# Redesigning a minibinder for Immunity protein 53

Target, Immunity protein 53 from Bradyrhizobium: MGYADADPPYKLQDVGDVLERLERWYAAQCNGDWEHTYGITIETLDNPGWNFKVELRDTYLSGRTFEEVAEPQSSDHRKFFHCRVKDDVFAGACPPDRLGEVISIFLRGAETRSAEQIEKLAR

Starting binder, 63 residues: NDSDEQMDKFMIDVYKYFIRYLERELRESGGEGAEELQESLDYWREQFKNFLRKRKRRRAAAQ

Backbone model:
């Protein structure tokens, strides 16, 4: 009911929400040290598409298990979608119109925590 | 730099994964849909070659 009321393709709201959440996550990692060594990278690909990278070393996400997302694609051979965490790096690659989805996948993992893990970070 | 290296290694793995997936699908197709799978495979092999060519040029220019 609620979500079905929204005009289906409202990409501007999705992008705005995702961007604001990414900004908050990044700001929360900035402690005078992490942001001078690590960070976030967004690049275009000429496939075409996007690369998205977050370095996780020295964050609460370091060492956490992430189930790799790799979509088989239809006969449209320009469609790839892949998200992975390896060596404390979240990386995603996607078509031109799915960057927000890659970032959302990262954020859902970063924001979905047990109460115990949230309590540990607050200490 | 190290950031470019991390992204390059990820993309190499993405290309390899997708090419291997298409190769497996083609072997298992039994003929049906094989032409479309071959076209996709040829496309992604060319994209991978182009990526590696550009990576080589970038690394040479940075040296």
């Amino acid at each position: 009911m609620g979500y079905a009321d929204a005009d289906p393709p409202y990409k501007l709201q999705d992008v705005g929400d995702v961007l604001e959440r990414l900004e908050r996550w990044y700001a929360a990692q900035c402690n005078g040290d992490w942001e001078h060594t690590y960070g976030i990278t967004i690049e275009t690909l000429d496939n075409p598409g996007w690369n998205f990278k977050v370095e996780l070393r020295d964050t609460y996400l370091s060492g956490r298990t992430f189930e790799e997302v790799a979509e088989p694609q239809s006969s449209d051979h320009r469609k790839f979608f892949h998200c992975r965490v390896k060596d404390d790096v979240f990386a995603g690659a996607c078509p031109p119109d799915r960057l927000g989805e890659v970032i959302s996948i990262f954020l859902r993992g970063a924001e979905t925590r047990s109460a115990e893990q949230i309590e540990k970070l607050a200490r | 730099n190290d950031s470019d290296e991390q992204m390059d290694k990820f993309m190499i793995d993405v290309y390899k994964y997708f090419i291997r997936y298409l190769e497996r699908e083609l072997r298992e197709s039994g003929g049906e849909g094989a032409e479309e799978l071959q076209e996709s495979l040829d496309y992604w092999r060319e994209q991978f070659k182009n990526f590696l060519r550009k990576r080589k040029r970038r690394r040479a220019a940075a040296q």

Two binder helices meet a site formed by the target's strands, which carry Asn51, Lys53, His82 and Arg84, and its loops around Asn47 and His77. Below, target residues are marked as such, and all others belong to the binder. Every structure and outcome here comes from computation, not experiment. Each trial modifies the incumbent, the best design so far.

## Trial 1

Ser40, in helix 2, rests against target His77. What is the expected effect of changing serine 40 to alanine?

Prediction: Binding improves, and the replacement is kept.

Alanine preserves that contact. Ser3 gains a hydrogen bond to target Glu55, while Trp44 loses one to the target backbone. These mixed shifts do not explain the gain; alanine's preference for helices may contribute.

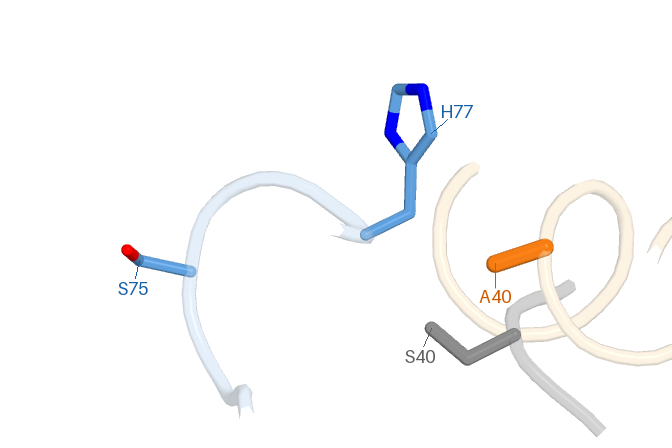
Serine 40 to alanine beside target Ser75 and His77, with the old side chain gray, the new one orange and target residues blue. The close-ups each come from a single predicted structure, whose polar contacts are dashed; the text counts only contacts that most of the models share.

## Trial 2

Phe18, in helix 1, lies against target Arg78 and Phe80; Gln47, in helix 2, grazes target Asp46 and Asn47. How does changing phenylalanine 18 to lysine and glutamine 47 to serine stack up against the incumbent?

Prediction: It comes out ahead, and both replacements carry forward.

Lys18 hydrogen-bonds to the backbone of target Ser74, Asp76 and Lys79, while Ser47 remains peripheral. An ammonium group suits a loop's exposed carbonyls, a plausible source of the gain, although neither replacement is tested alone.

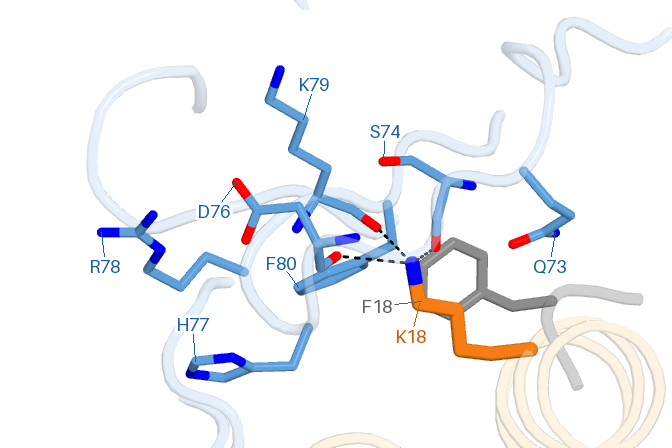
Phenylalanine 18 to lysine, with target Ser74, Asp76, Arg78, Lys79 and Phe80.

## Trial 3

Lys18 holds that loop's backbone, and Asn50, in helix 2, hardly reaches target Asp46. True or false: changing lysine 18 to arginine and asparagine 50 to arginine loosens binding?

Prediction: True, the variant binds less tightly and is discarded.

Arg50 forms a salt bridge with target Asp46. Arg18 bonds to target Gln73 and Ser74 but releases target Asp76 and Lys79. Its broader head may suit the loop less well, though the pair leaves the cause open.

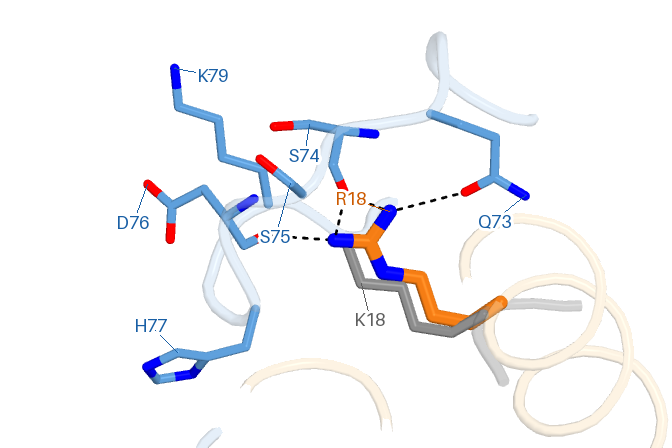
Lysine 18 to arginine, with target Gln73, Ser74, Asp76 and Lys79.

## Trial 4

In helix 1, Met7 nestles against target Asn51, Lys53 and Ala91, and Leu22 touches target Ser75. In which direction does changing methionine 7 to glutamine and leucine 22 to aspartate push binding?

Prediction: Sharply downward. The incumbent stays.

Gln7 adds hydrogen bonds to target Asn51 and Phe52, but Asp22 scarcely meets the loop and Lys18 loses part of its hold. The new bonds may not repay the cost of placing polar groups where hydrophobic ones fit.

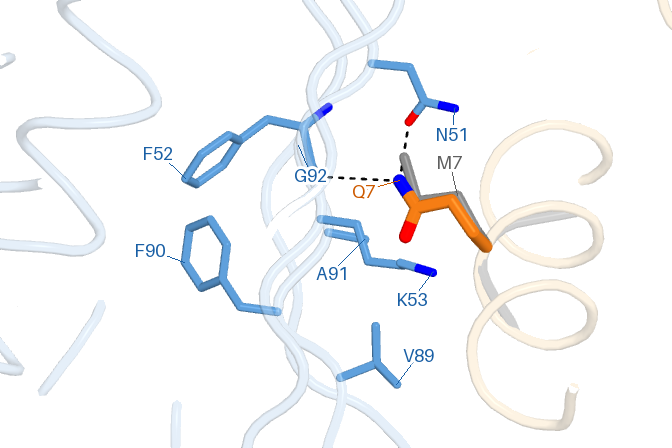
Methionine 7 to glutamine, with target Asn51, Phe52, Lys53 and Ala91.

## Trial 5

Tyr21, in helix 1, covers target Gln73 and Ser74; Ser47 skims target Asp46 and Asn47. Judge tyrosine 21 to lysine with serine 47 to asparagine: does binding drop?

Prediction: Yes, it drops steeply, and neither is kept.

Lys21 bonds to the backbone of target Pro72, while the binder's Asn47 stays marginal. Lys18 trades its bonds to target Ser74 and Asp76 for one to target His77, suggesting that the aromatic ring helps position the loop.

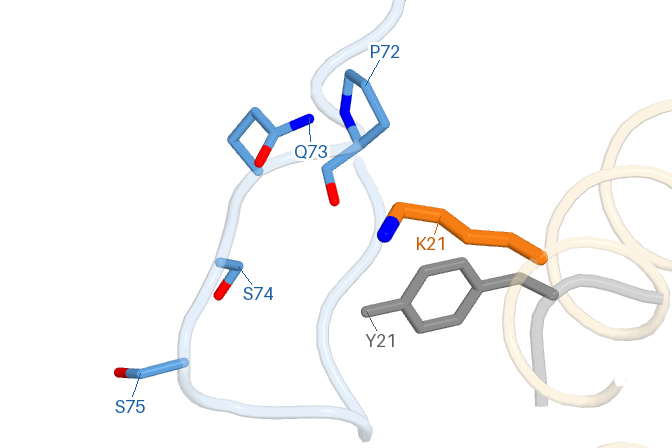
Tyrosine 21 to lysine, with target Pro72, Gln73 and Ser74.

## Trial 6

Tyr15, in helix 1, leans on and hydrogen-bonds to target Asn47; Ala40 now only brushes target Ser75 and His77. With tyrosine 15 to leucine and alanine 40 to histidine, does the variant bind less well?

Prediction: Yes, less well. The incumbent remains.

His40 hydrogen-bonds to target Ser75 and His77, but Leu15 has no hydroxyl and nearly loses touch with target Asn47. That loss, or histidine's bulk, may outweigh the added bonds.

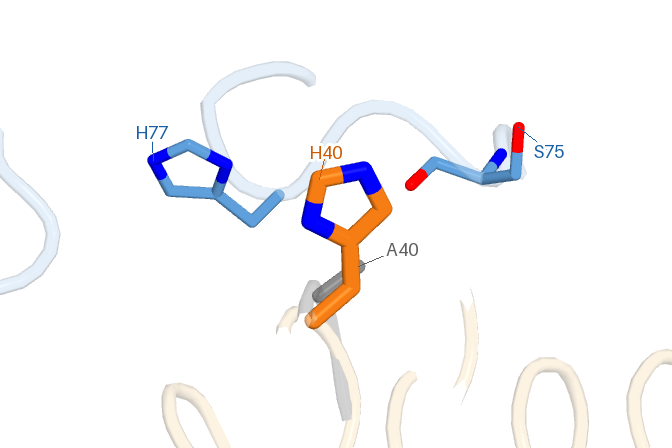
Alanine 40 to histidine, with target Ser75 and His77.

## Trial 7

Lys18 bonds to the target loop's backbone, beside Tyr21 on target Gln73 and Ser74. What effect is expected from lysine 18 to glutamine with tyrosine 21 to tryptophan?

Prediction: Binding diminishes greatly, so the pair is dropped.

Trp21 keeps tyrosine's contacts, whereas Gln18 loses the backbone bonds. Shorter and uncharged, glutamine probably cannot gather the carbonyls as lysine does.

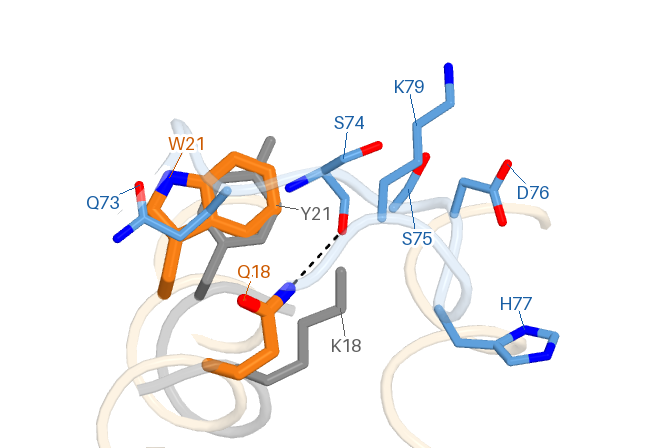
Lysine 18 to glutamine and tyrosine 21 to tryptophan, with target Gln73, Ser74, Asp76 and Lys79.

## Trial 8

Again Lys18 holds target Ser74, Asp76 and Lys79, and Tyr21 covers target Gln73 and Ser74. How does lysine 18 to arginine with tyrosine 21 to tryptophan compare with the incumbent?

Prediction: It falls behind and is set aside.

Trp21 sits as tyrosine does, and this time Arg18 retains the backbone bonds while adding a bond to target Gln73. The contacts do not explain the decline; arginine may simply fit less comfortably.

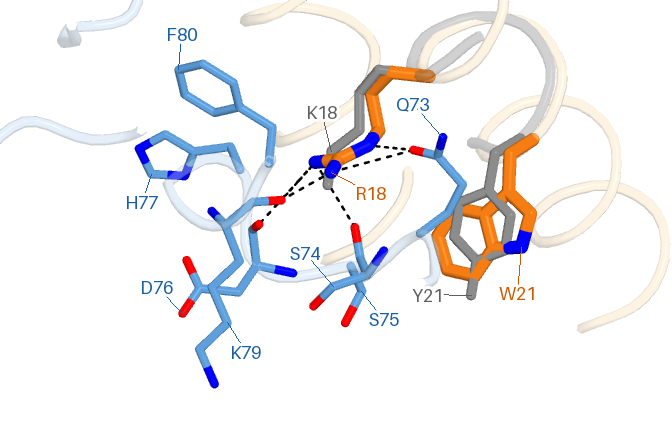
Lysine 18 to arginine and tyrosine 21 to tryptophan, with target Gln73, Ser74, Asp76 and Lys79.

## Trial 9

Lys9, in helix 1, makes only glancing contact with target Arg84. True or false: lysine 9 to asparagine weakens binding?

Prediction: False; binding is roughly equal, and Lys9 stays.

Asn9 is just as peripheral, so charge here seems to matter little.

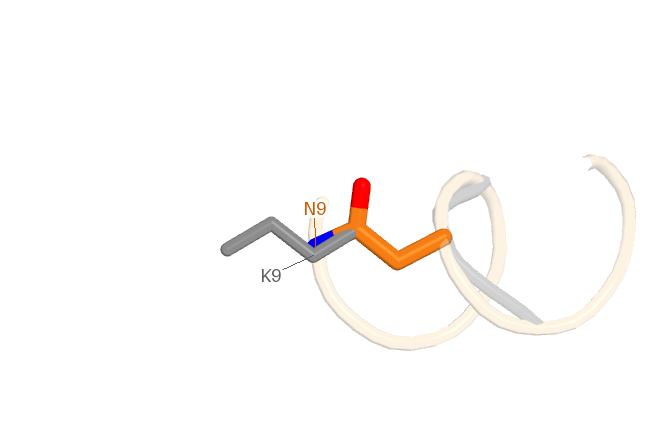
Lysine 9 to asparagine, with no target residue close enough to draw.

## Trial 10

Gln6, early in helix 1, touches target Asp87 and Val89, hydrogen-bonding to the aspartate. Which way does glutamine 6 to methionine move binding?

Prediction: It stays about where it is, and the incumbent stands.

Met6 keeps both neighbours without the hydrogen bond. That bond may be worth little, or hydrophobic contact with the valine may compensate.

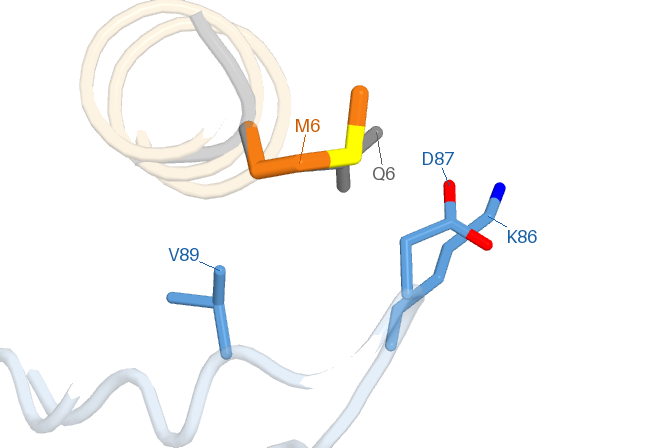
Glutamine 6 to methionine, with target Lys86, Asp87 and Val89.

## Trial 11

Val14, midway along helix 1, presses on target His82; Lys54, in helix 2, just reaches target Asp46. Consider valine 14 to alanine with lysine 54 to glutamine: does binding fall?

Prediction: Yes, it falls a long way. Neither is adopted.

Ala14 still touches target His82, and Gln54 has no lasting target contact. A smaller hydrophobic surface and a lost positive charge near the aspartate could both contribute.

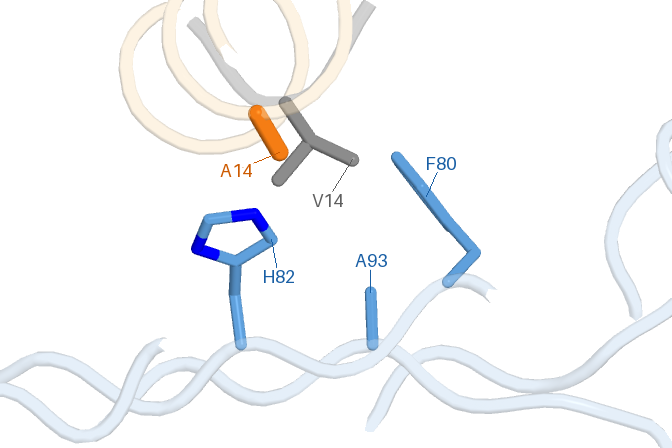
Valine 14 to alanine, with target Phe80, His82 and Ala93.

## Trial 12

Gln6 meets target Asp87 and Val89, Gly30 lies in the binder's loop with no stable target contact, and Asn50 grazes target Asp46. With glutamine 6 to isoleucine, glycine 30 to proline and asparagine 50 to arginine, does the variant bind less well?

Prediction: No, it binds better and becomes the incumbent.

Ile6 keeps the packing without the hydrogen bond, Pro30 stays off the target, and Arg50 forms a salt bridge with target Asp46. Charge pairing, hydrophobic contact or a stiffer loop might each help, but their shares cannot be separated.

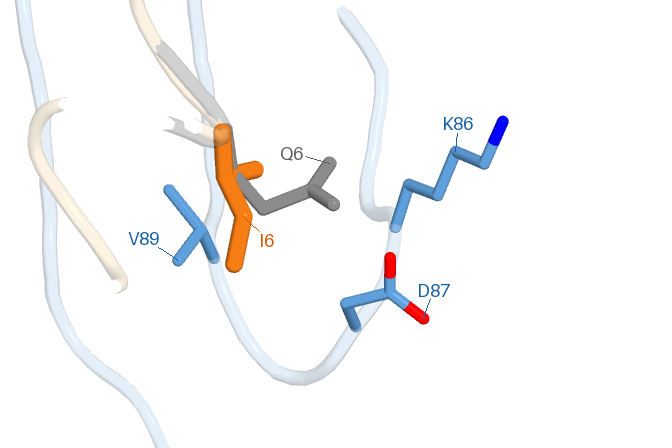
Glutamine 6 to isoleucine, with target Lys86, Asp87 and Val89.

## Trial 13

Lys9 brushes target Arg84. Tyr43, in helix 2, lies against target Asn47 and His77, bonding to the former's backbone. What should lysine 9 to arginine with tyrosine 43 to lysine do to binding?

Prediction: Essentially nothing, so the incumbent is retained.

Arg9 remains marginal, and Lys43 keeps only target His77. Tyrosine's other contacts appear dispensable, unless the replacements offset each other.

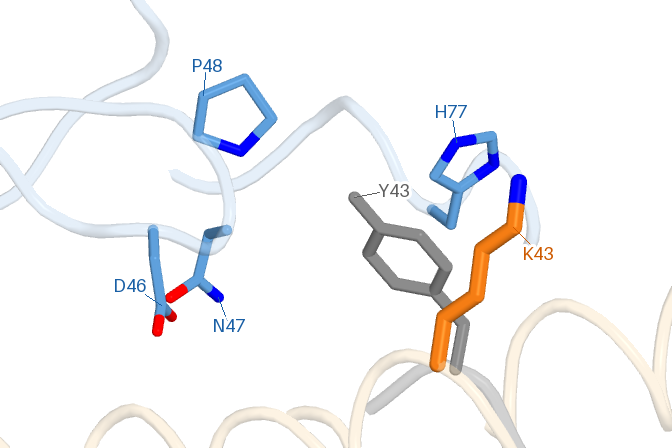
Tyrosine 43 to lysine, with target Asp46, Asn47, Pro48 and His77.

## Trial 14

Tyr21 still rests on target Gln73 and Ser74. Where does tyrosine 21 to serine stand against the incumbent?

Prediction: Behind it, so tyrosine stays.

Ser21 bonds to the backbone of target Pro72, and Lys18 lets go of target Ser74 and Asp76, as in trial 5. This lone replacement strengthens the inference that a large ring supports lysine's hold on the loop.

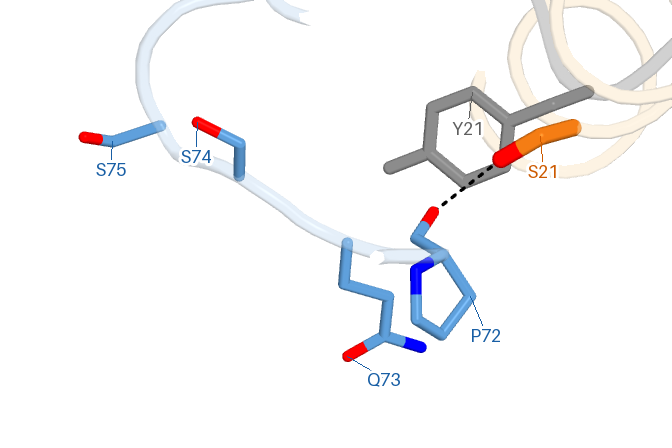
Tyrosine 21 to serine, with target Pro72, Gln73 and Ser74.

## Trial 15

Asp4, in helix 1, forms a salt bridge with target Lys53, as Lys54 now does with target Asp46. Trp44, in helix 2, contacts target His77 and Phe80. True or false: aspartate 4 to threonine, tryptophan 44 to histidine and lysine 54 to asparagine together loosen binding?

Prediction: True, and by a wide margin. None is kept.

Both salt bridges vanish. His44 retains tryptophan's backbone bond to target His77 but now leans on target Arg78 and Phe80, and Lys18 loses part of its grip. Lost charge pairs and the smaller ring are both plausible causes.

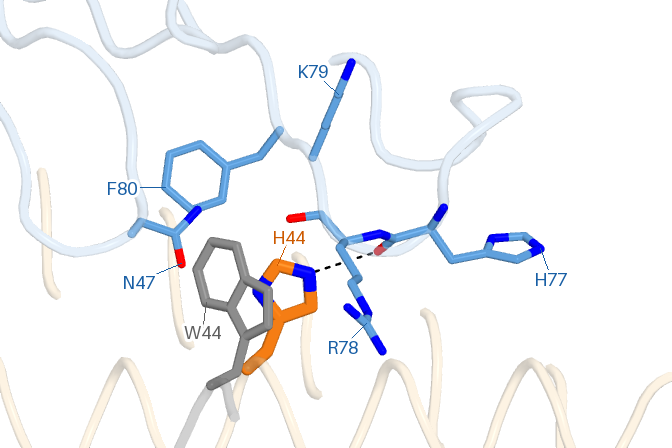
Tryptophan 44 to histidine, with target His77, Arg78 and Phe80.

## Trial 16

Tyr21 lies across target Gln73 and Ser74. In which direction does tyrosine 21 to tryptophan alone push binding?

Prediction: Neither way appreciably, and the incumbent stays.

Trp21 covers the same residues, so either ring seems to serve. Glu36 gains contact with target Ser75 as Leu22 loses it. Although the incumbent has since changed, this points to position 18 as the likely liability in trials 7 and 8.

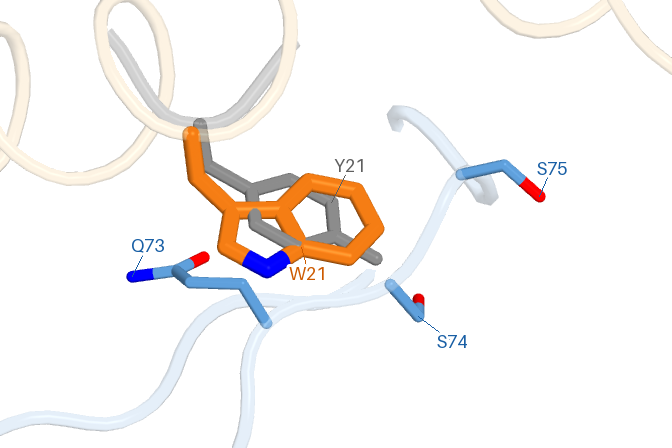
Tyrosine 21 to tryptophan, with target Gln73, Ser74 and Ser75.

## What the target wants

The best design comes from trial 12 and is predicted to bind far better than the start. It carries Ile6, Lys18, Pro30, Ala40, Ser47 and Arg50.

Final sequence: NDSDEIMDKFMIDVYKYKIRYLERELRESPGEGAEELQEALDYWRESFKRFLRKRKRRRAAAQ

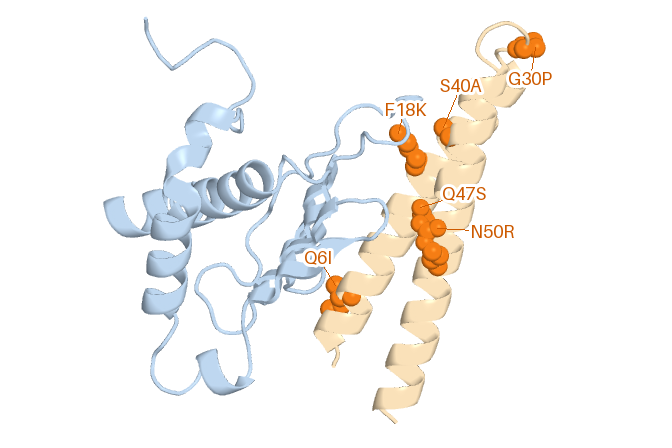
The final complex, with the target pale blue, the binder pale orange and side chains that differ from the start as orange spheres.

At the target loop from Gln73 to Phe80, the predictions favor lysine at binder position 18 to bond with the backbone, supported by tyrosine or tryptophan at 21. Leu22 and Trp44 add packing there, and alanine is preferred to serine at 40.

Across the target's strands, the favored design lays a hydrophobic face of Met7, Phe10, Met11 and Val14, although positions 10 and 11 are untested. Polar partners surround it: Tyr15 for target Asn47, Asp4 for target Lys53, Asp13 for target Arg84, and Arg50 and Lys54 for target Asp46. Positions 6, 9 and 43 appear more tolerant.

The predictions disfavor serine at 21. On the less certain evidence of combined replacements, they also argue against lysine at 21, arginine or glutamine at 18, polar residues at 7 and 22, smaller side chains at 14, 15 and 44, and removing the charges at 4 and 54. New hydrogen bonds alone do not ensure better predicted binding.